# A minibinder on the helical face of a prophage transcription regulator

The surface covered by the binder is a largely helical stretch toward the C-terminal end of the target, where lysines and arginines stand among glutamines and nonpolar side chains. The target is the putative positive regulator of late transcription from prophage MuSo2 of Gammaproteobacteria, and the binder is a miniprotein of 86 residues. The structures and all effects on binding described here are a prediction model's presumably sensible estimates, and none has been measured.

Target sequence: MKTHTARDESTIDCFGFDNVSIENIEKLDDEAHRWPEAMRQIYDILKHELDNVGQDSAVALRQLSAICDAFGGMQFYLPRGHRLEKELKHLKVWQEFNGNNVQELSQKYKLSMQQIYRIIAVMRKHDTNKRQAQLF

Starting binder: SRDAMMLAIQDGLEEILDENDDLDDPDAFRAFADALRREGITIDEIRSGLRYIEENLEQDDDDDPEENERFRRLVERVLEFVEENA

The predicted pose of the binder on its target:
Amino acid sequence: MKTHTARDESTIDCFGFDNVSIENIEKLDDEAHRWPEAMRQIYDILKHELDNVGQDSAVALRQLSAICDAFGGMQFYLPRGHRLEKELKHLKVWQEFNGNNVQELSQKYKLSMQQIYRIIAVMRKHDTNKRQAQLF
Amino acid sequence: SRDAMMLAIQDGLEEILDENDDLDDPDAFRAFADALRREGITIDEIRSGLRYIEENLEQDDDDDPEENERFRRLVERVLEFVEENA
Repeated sequence: MKTHTARDESTIDCFGFDNVSIENIEKLDDEAHRWPEAMRQIYDILKHELDNVGQDSAVALRQLSAICDAFGGMQFYLPRGHRLEKELKHLKVWQEFNGNNVQELSQKYKLSMQQIYRIIAVMRKHDTNKRQAQLF
Repeated sequence: SRDAMMLAIQDGLEEILDENDDLDDPDAFRAFADALRREGITIDEIRSGLRYIEENLEQDDDDDPEENERFRRLVERVLEFVEENA
């Protein structure tokens, strides 16, 4: 008979949350209101987005753990604005570019012609560098 | 076409940015102009295209200000090079 309060420590240490049961996730979620405010806010955002796309909310705890491991104890400025949405818009411009539709992309994405030229040039260079890196 | 010309100019500028930390490299600027001229773009068209880029620099609040300033300085220096060697 296996008790859930005596989890295998070697499994937890080696693999992080790989063996976390649904019951243990629910207990951690119940206690999240006691966490530092920034930690709870990040968790709530991750859980909300996972729920929106129909994914397992246990992934939010793993993602939070990775963020804390990388940035815990650091002070840094998180820029205002929608940096990721901008990068996704630039990717969409690049994906839709066909060689002769700069004006249409400018109107569609509400960007100047010069912004479109620069987006295309930047994305083309990144794509070339990625393919060259894969050859090595 | 004008779009093809502007894209070629922009591609060349991005190549200078990627390959040169020193934005004051006349050999890189000459190579840039020579490559465009081999594609049939005249020196007057290169100058006009660079002026258009300089006059239409726009910054998003979310952009990295260091990268935008680096690009602005590059455009300024390449334009100066082309105007001095025309």

The binder's first helix lies along the target from Tyr117 to Lys125. Its third helix meets target Gln114 and Gln115, an acidic loop reaches target Lys86, and its fourth helix rests against target Arg118. Each candidate is made from and compared with the parent, meaning the best design so far. All mutations are in the binder.

## The fourth helix and the tip of the first

Asn68Asp puts a charge on a fourth-helix residue that hydrogen bonds to target Arg118. The candidate is expected to bind about as well as the parent, and the mutation is set aside. The hydrogen bond becomes a salt bridge, while binder Glu58 loses touch with target Gln115. An ion pair near solvent may offer little over the neutral bond it replaces.

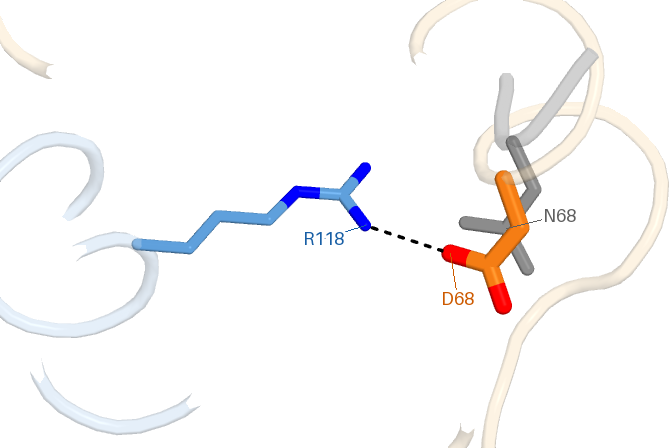
Asn68Asp beside target Arg118, with the old side chain in gray, the new one in orange and the target's residues in blue. Dashes in these pictures mark polar contacts in a single prediction; the discussion ignores those that don't recur across predictions.

Near the start of the first helix, Asp3Ile replaces a residue that lies against target Val102 and Tyr117 and hydrogen bonds to that tyrosine. The result is expected to be a weaker binder, so Asp3 stays. Isoleucine keeps both packing partners and adds target Asn100, but it cannot bond to the tyrosine hydroxyl, and some packing farther along the helix is lost. The polar bond seems to be worth more than extra nonpolar surface.

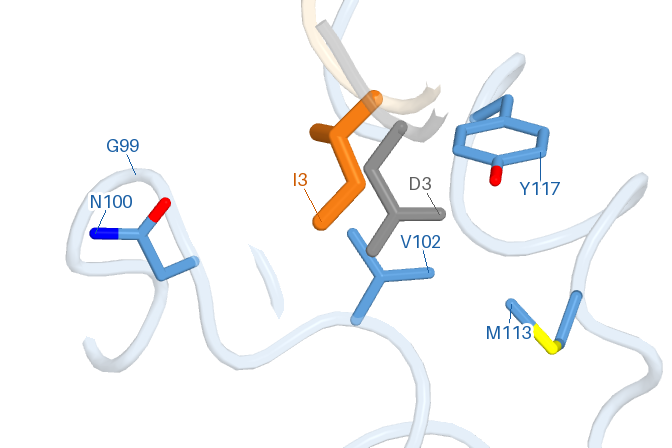
Asp3Ile with target Asn100, Val102 and Tyr117.

## The acidic loop

Asp63Met alters the loop residue that forms a salt bridge with target Lys86. This candidate is expected to be a stronger binder and becomes the parent. Methionine settles against target His90, Arg118 and Ile119. Its neighbors engage too: the backbone of binder Asp61 hydrogen bonds to Lys86, and binder Asp62 pairs with target Lys89 and bonds to His90. Binder Glu14 gives up its salt bridge to Arg118. The gain probably reflects both the new nonpolar packing and a better seating of the whole loop.

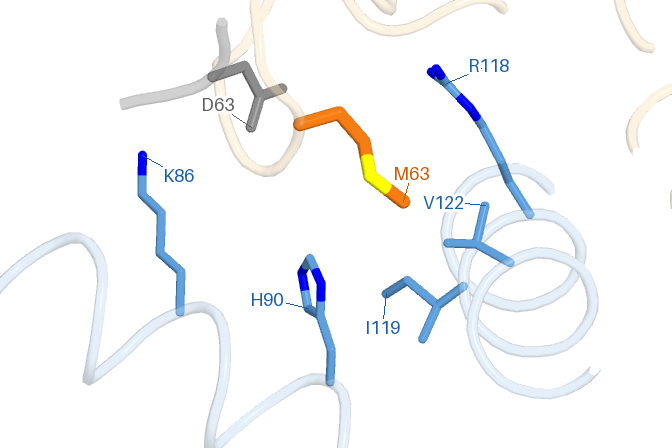
Asp63Met among target Lys86, His90, Arg118 and Ile119.

Next door, Asp62Glu adds one methylene to the side chain that now holds target Lys89 and His90. Again a stronger binder is expected, and the mutation is carried forward. Glutamate preserves the salt bridge and hydrogen bond and reaches target Leu111. Binder Asp60 and Asp64 gain salt bridges to target Arg118 and Arg83, respectively, and binder Tyr52 meets target Gln114. The extra length plausibly lets the carboxylate keep its partners while the surrounding acids find their own.

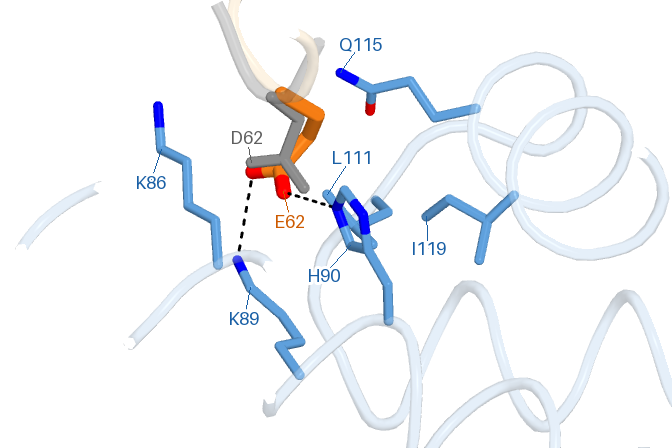
Asp62Glu with target Lys89, His90 and Leu111.

## The middle of the first helix and its neighbors

Binder Gln10 hydrogen bonds to target Gln114 and packs against Tyr117, Arg118 and Ala121. With Gln10Met, expected binding is essentially unchanged, and the parent stands. Methionine touches Gln114, Tyr117 and Arg118 without the hydrogen bond, which suggests that a nonpolar chain of similar length can fill this space equally well.

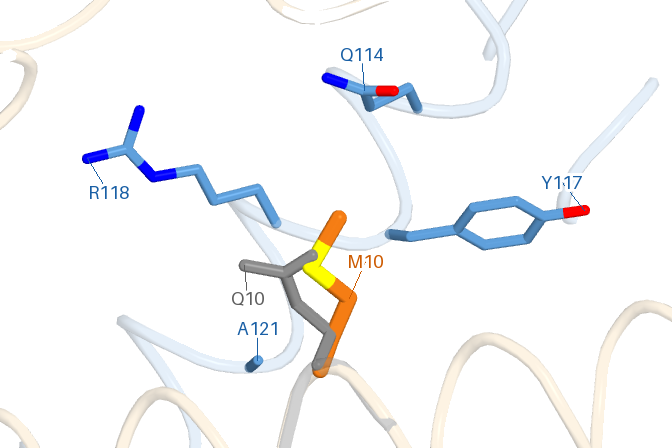
Gln10Met against target Gln114, Tyr117, Arg118 and Ala121.

One candidate combines Glu14Pro, Glu62Leu and Phe71Tyr. In the parent, Glu14 rests on target Ala121 and Val122, Glu62 engages target Lys89, His90 and Leu111, and Phe71 lies on target Arg118. The combination is expected to be a far weaker binder and is dropped. Pro14 and Tyr71 keep the old partners, whereas Leu62 packs on target His90 and Ile119 and makes neither polar bond. Binder Glu15 also loses a salt bridge to target Lys125. Removing the loop's carboxylate and placing proline inside a helix are both plausible causes, but their effects cannot be separated.

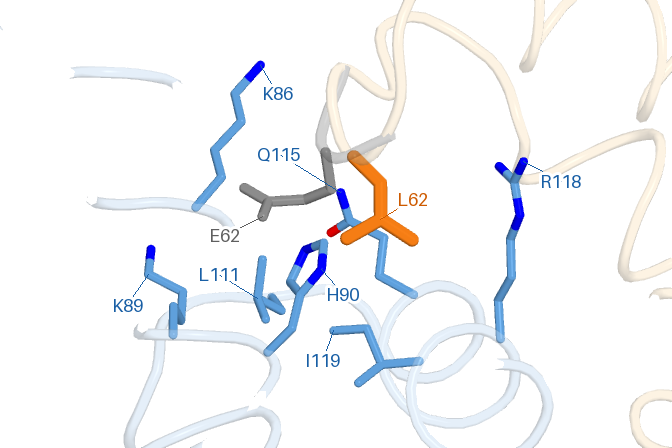
Glu62Leu near target Lys89, His90, Leu111 and Ile119.

Glu14Val, Glu15Asp and Tyr52Ile also come together. They replace, in turn, the glutamate over target Ala121 and Val122, the glutamate paired with target Lys125, and the third-helix tyrosine touching target Gln114. Here the expectation is a stronger binder, and all three pass into the new parent. Val14 covers Ala121, Val122 and Lys125, Asp15 keeps the salt bridge, and Ile52 still meets Gln114. Binder Glu19 also pairs with Lys125, while binder Gln10 loses its bond to Gln114. Valine may suit the small nonpolar patch better than an acid does, although the credit belongs to the set.

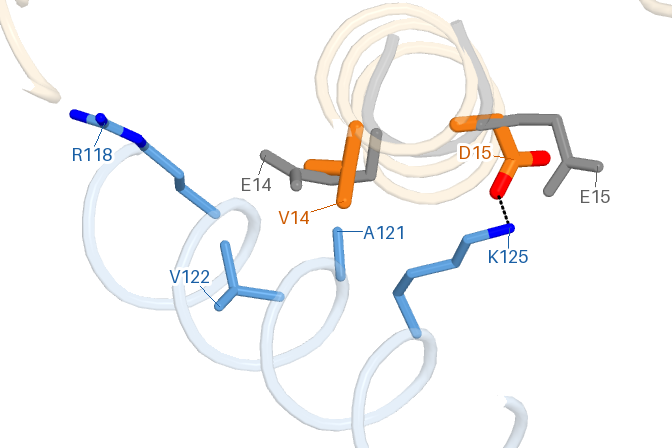
Glu14Val and Glu15Asp beside target Ala121, Val122 and Lys125.

## Around Gln114, Tyr117 and Arg118 of the target

Gln10Met returns in the company of Ile52Trp and Phe71Gln. The outgoing Gln10 touches target Tyr117 and Arg118, Ile52 touches Gln114, and Phe71 touches Arg118. Expected to be a weaker binder, this candidate is not kept. Met10 adds target Ala121, Trp52 spreads over target Met113, Gln114 and Tyr117, and Gln71 hydrogen bonds to Arg118. However, binder Asp60 loses its salt bridge to Arg118, and binder Asp11 and Asp18 lose contacts with target Arg124 and Asn129. Since Gln10Met alone was neutral in an earlier parent, suspicion falls on the bulky tryptophan or the missing phenylalanine ring.

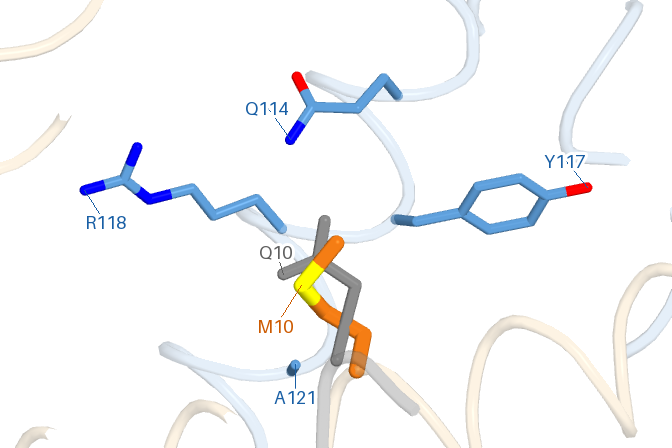
Gln10Met with target Tyr117, Arg118 and Ala121.

Met6Glu introduces an acid where the first helix leans on target Tyr117. No real change in binding is expected, and Met6 remains. Glutamate still packs on the ring and adds a hydrogen bond to target Gln114, as does binder Gln10. These bonds may only repay the cost of drawing polar groups out of water.

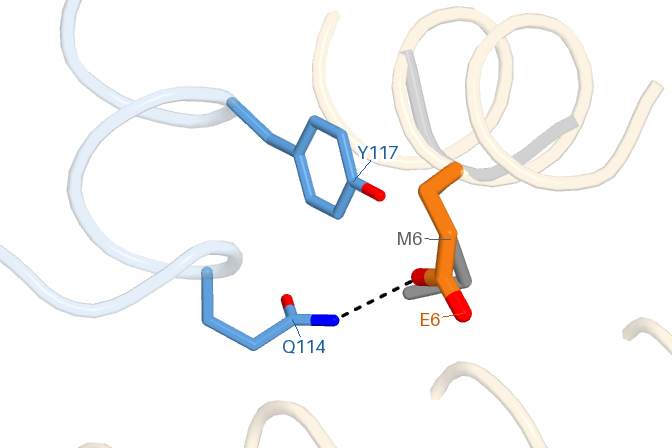
Met6Glu next to target Gln114 and Tyr117.

In the third helix, Leu57Phe enlarges a residue that only grazes target Arg118. The candidate is expected to match the parent and is left behind. Phenylalanine is just as marginal a contact, so the added bulk apparently finds nothing to grip.

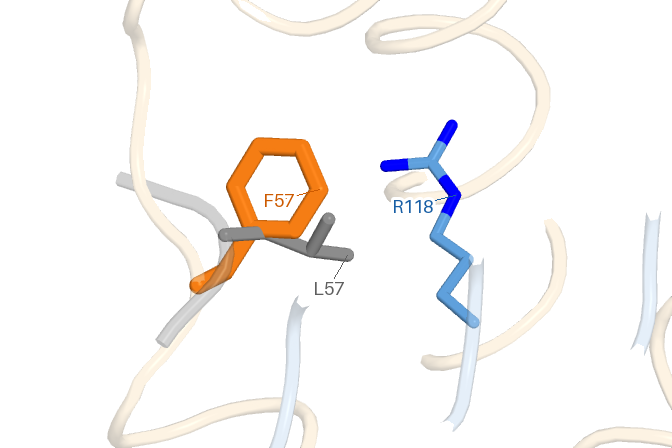
Leu57Phe near target Arg118.

Ile52Ser shrinks the side chain lying against target Gln114. Expected binding stays about level, and isoleucine is retained. Serine hydrogen bonds to Gln114, binder Gln10 does likewise, and binder Asn56 bonds to target Ser112. Polar bonds and modest packing appear interchangeable at this edge.

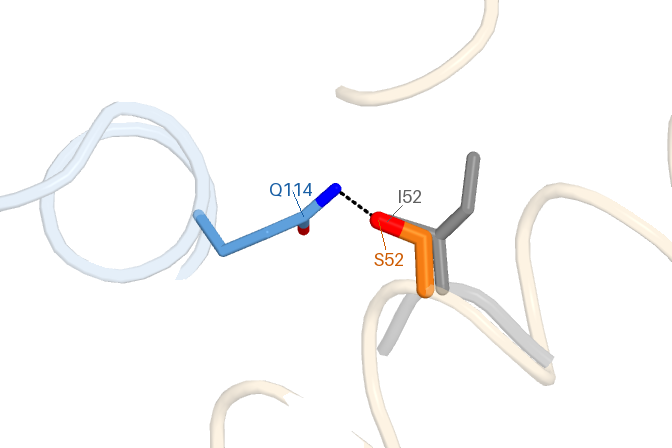
Ile52Ser beside target Gln114.

Met6Phe, Asn56Thr and Glu67Met span three helices. Met6 rests on target Tyr117, Asn56 rests on target Gln114, and Glu67 scarcely reaches target Arg118. Together they yield a binder expected to be neither stronger nor weaker, and none is adopted. Phe6 touches both Gln114 and Tyr117, Thr56 stays on Gln114, and Met67 and binder Phe71 reach target Val122. Meanwhile, binder Met63 loses its packing on target His90, Arg118 and Ile119. The new contacts may simply offset the lost ones.

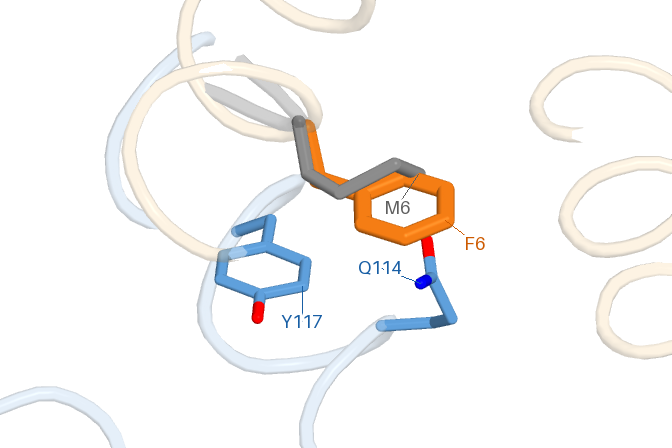
Met6Phe against target Gln114 and Tyr117.

Met6Pro places a cyclic residue at the same contact with target Tyr117. This too is expected to bind much like the parent, which is retained. Proline still meets the tyrosine, binder Arg2 and Gln10 bond to target Gln103 and Gln114, and binder Asp11 loses its packing on target Arg124. Proline is presumably tolerated because it sits near the start of the helix, where it disrupts less backbone hydrogen bonding.

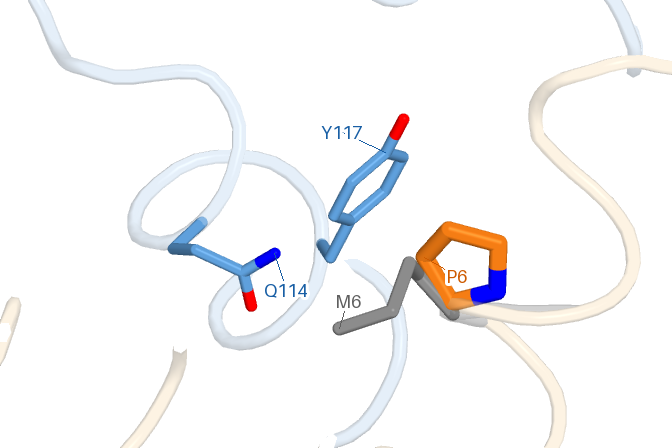
Met6Pro with target Gln114 and Tyr117.

Gln10Met is now made alone in the current parent, where the glutamine packs on target Tyr117 and Arg118. Its expected effect on binding is negligible, so Gln10 stays. Methionine adds a contact with target Ala121, to no evident benefit. This supports the inference that the expected weakening in its earlier combination involves Ile52Trp, Phe71Gln or both.

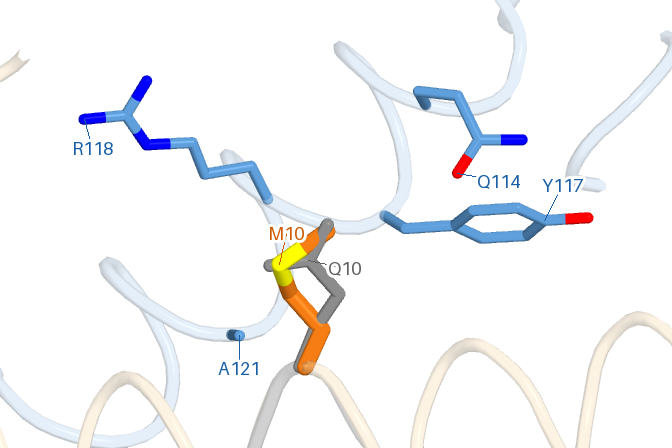
Gln10Met beside target Tyr117, Arg118 and Ala121.

## The loop and its flanking helices

Glu67Leu removes a fourth-helix acid that lies at the fringe of target Arg118. The candidate is expected to be a comparable binder and does not replace the parent. Leucine makes no lasting contact with the target, although binder Met63 gains one with Val122. Position 67 seems too peripheral to count for much.

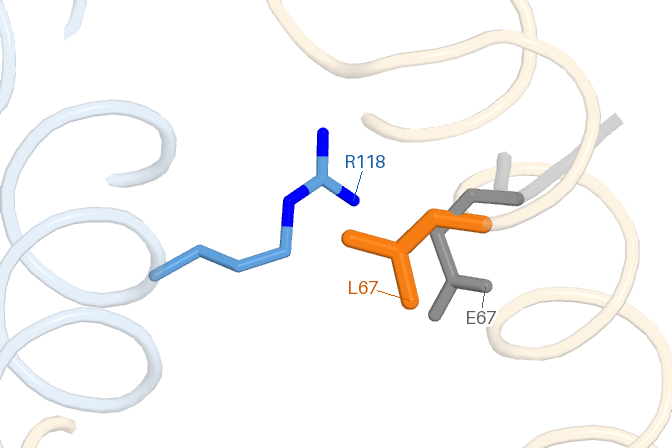
Glu67Leu near target Arg118.

Glu62Arg reverses the charge of the loop residue that pairs with target Lys89, hydrogen bonds to His90 and packs on Lys86, His90 and Leu111. A far weaker binder is expected, and Glu62 is kept. Arginine abandons those partners and lies against target Arg118, bringing like charges together, while binder Met63 comes away from target His90 and Ile119. Repulsion and the loss of the acidic anchor probably unseat the loop. This also makes Glu62Leu a more credible contributor to the earlier large drop.

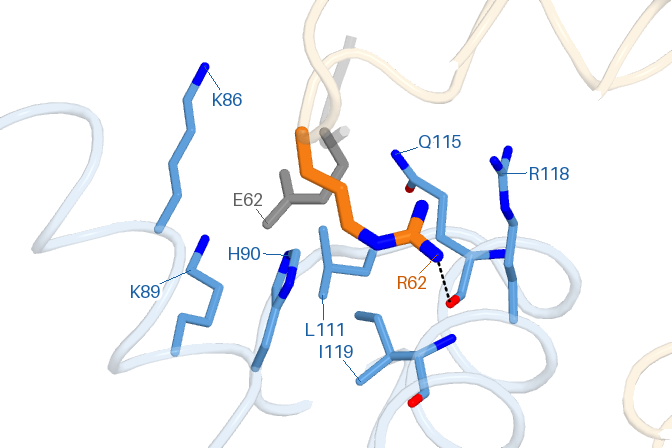
Glu62Arg among target Lys86, Lys89, His90, Leu111 and Arg118.

Ile52Leu swaps the residue touching target Gln114 for its isomer. Binding is expected to be about the same, and the parent is unchanged. Leucine makes the same contact, consistent with a site that is indifferent to the exact shape of a modest side chain.

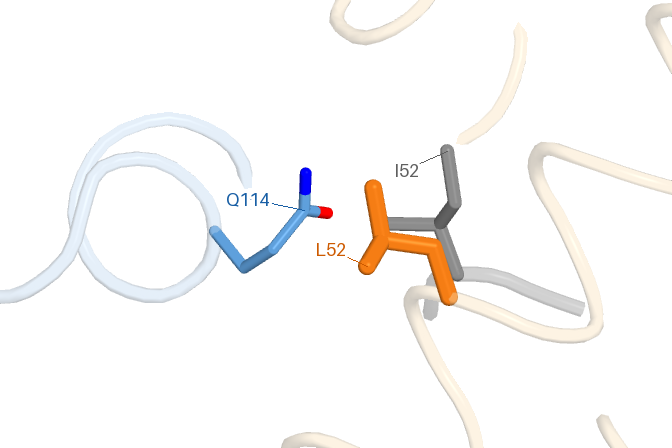
Ile52Leu against target Gln114.

## The interface as a whole

The best design carries Glu14Val, Glu15Asp, Tyr52Ile, Asp62Glu and Asp63Met. It is expected to be a far stronger binder than the starting design, and its interface is predicted with confidence.

Final binder: SRDAMMLAIQDGLVDILDENDDLDDPDAFRAFADALRREGITIDEIRSGLRIIEENLEQDDEMDPEENERFRRLVERVLEFVEENA

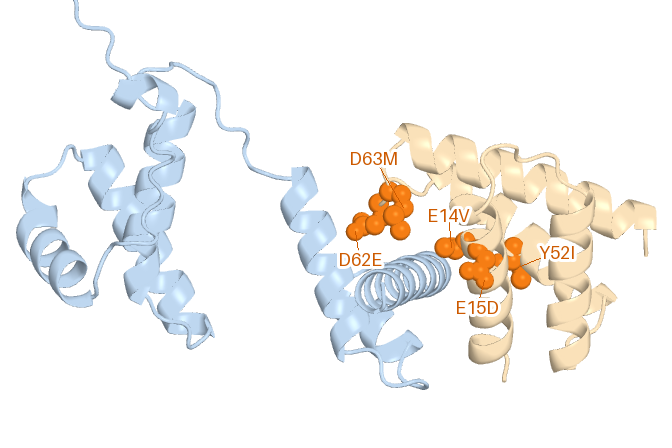
The final complex, with the target in pale blue, the binder in pale orange and the side chains that differ from the start as orange spheres.

The predictions favor a binder that brings acids to the target's basic side chains and nonpolar groups to the patches between them. The clearest preferences lie in the binder's loop. Position 62 calls for an acid, glutamate ahead of aspartate, to hold target Lys89 and His90. At position 63, methionine against target His90, Arg118 and Ile119 is preferred to aspartate.

Along the first helix, the predictions favor Asp3 over isoleucine at target Tyr117. Valine at 14, over target Ala121 and Val122, is supported only together with Asp15 and Ile52. Binder Leu7 packs on target Phe97, Tyr117 and Ile120, Asp11 pairs with target Arg124, and Asp18 and Glu19 join Asp15 around target Lys125, although those at 7, 11, 18 and 19 are never varied.

Binder positions 6, 10, 57, 67 and 68 tolerate the substitutions tried, and 52 accepts serine or leucine, so extra contacts there bring little predicted benefit. The main thing to avoid is a positive charge at 62. Leucine at 62, proline at 14, tryptophan at 52, and tyrosine or glutamine in place of Phe71 also warrant caution, though each appears only in a combination expected to bind more weakly.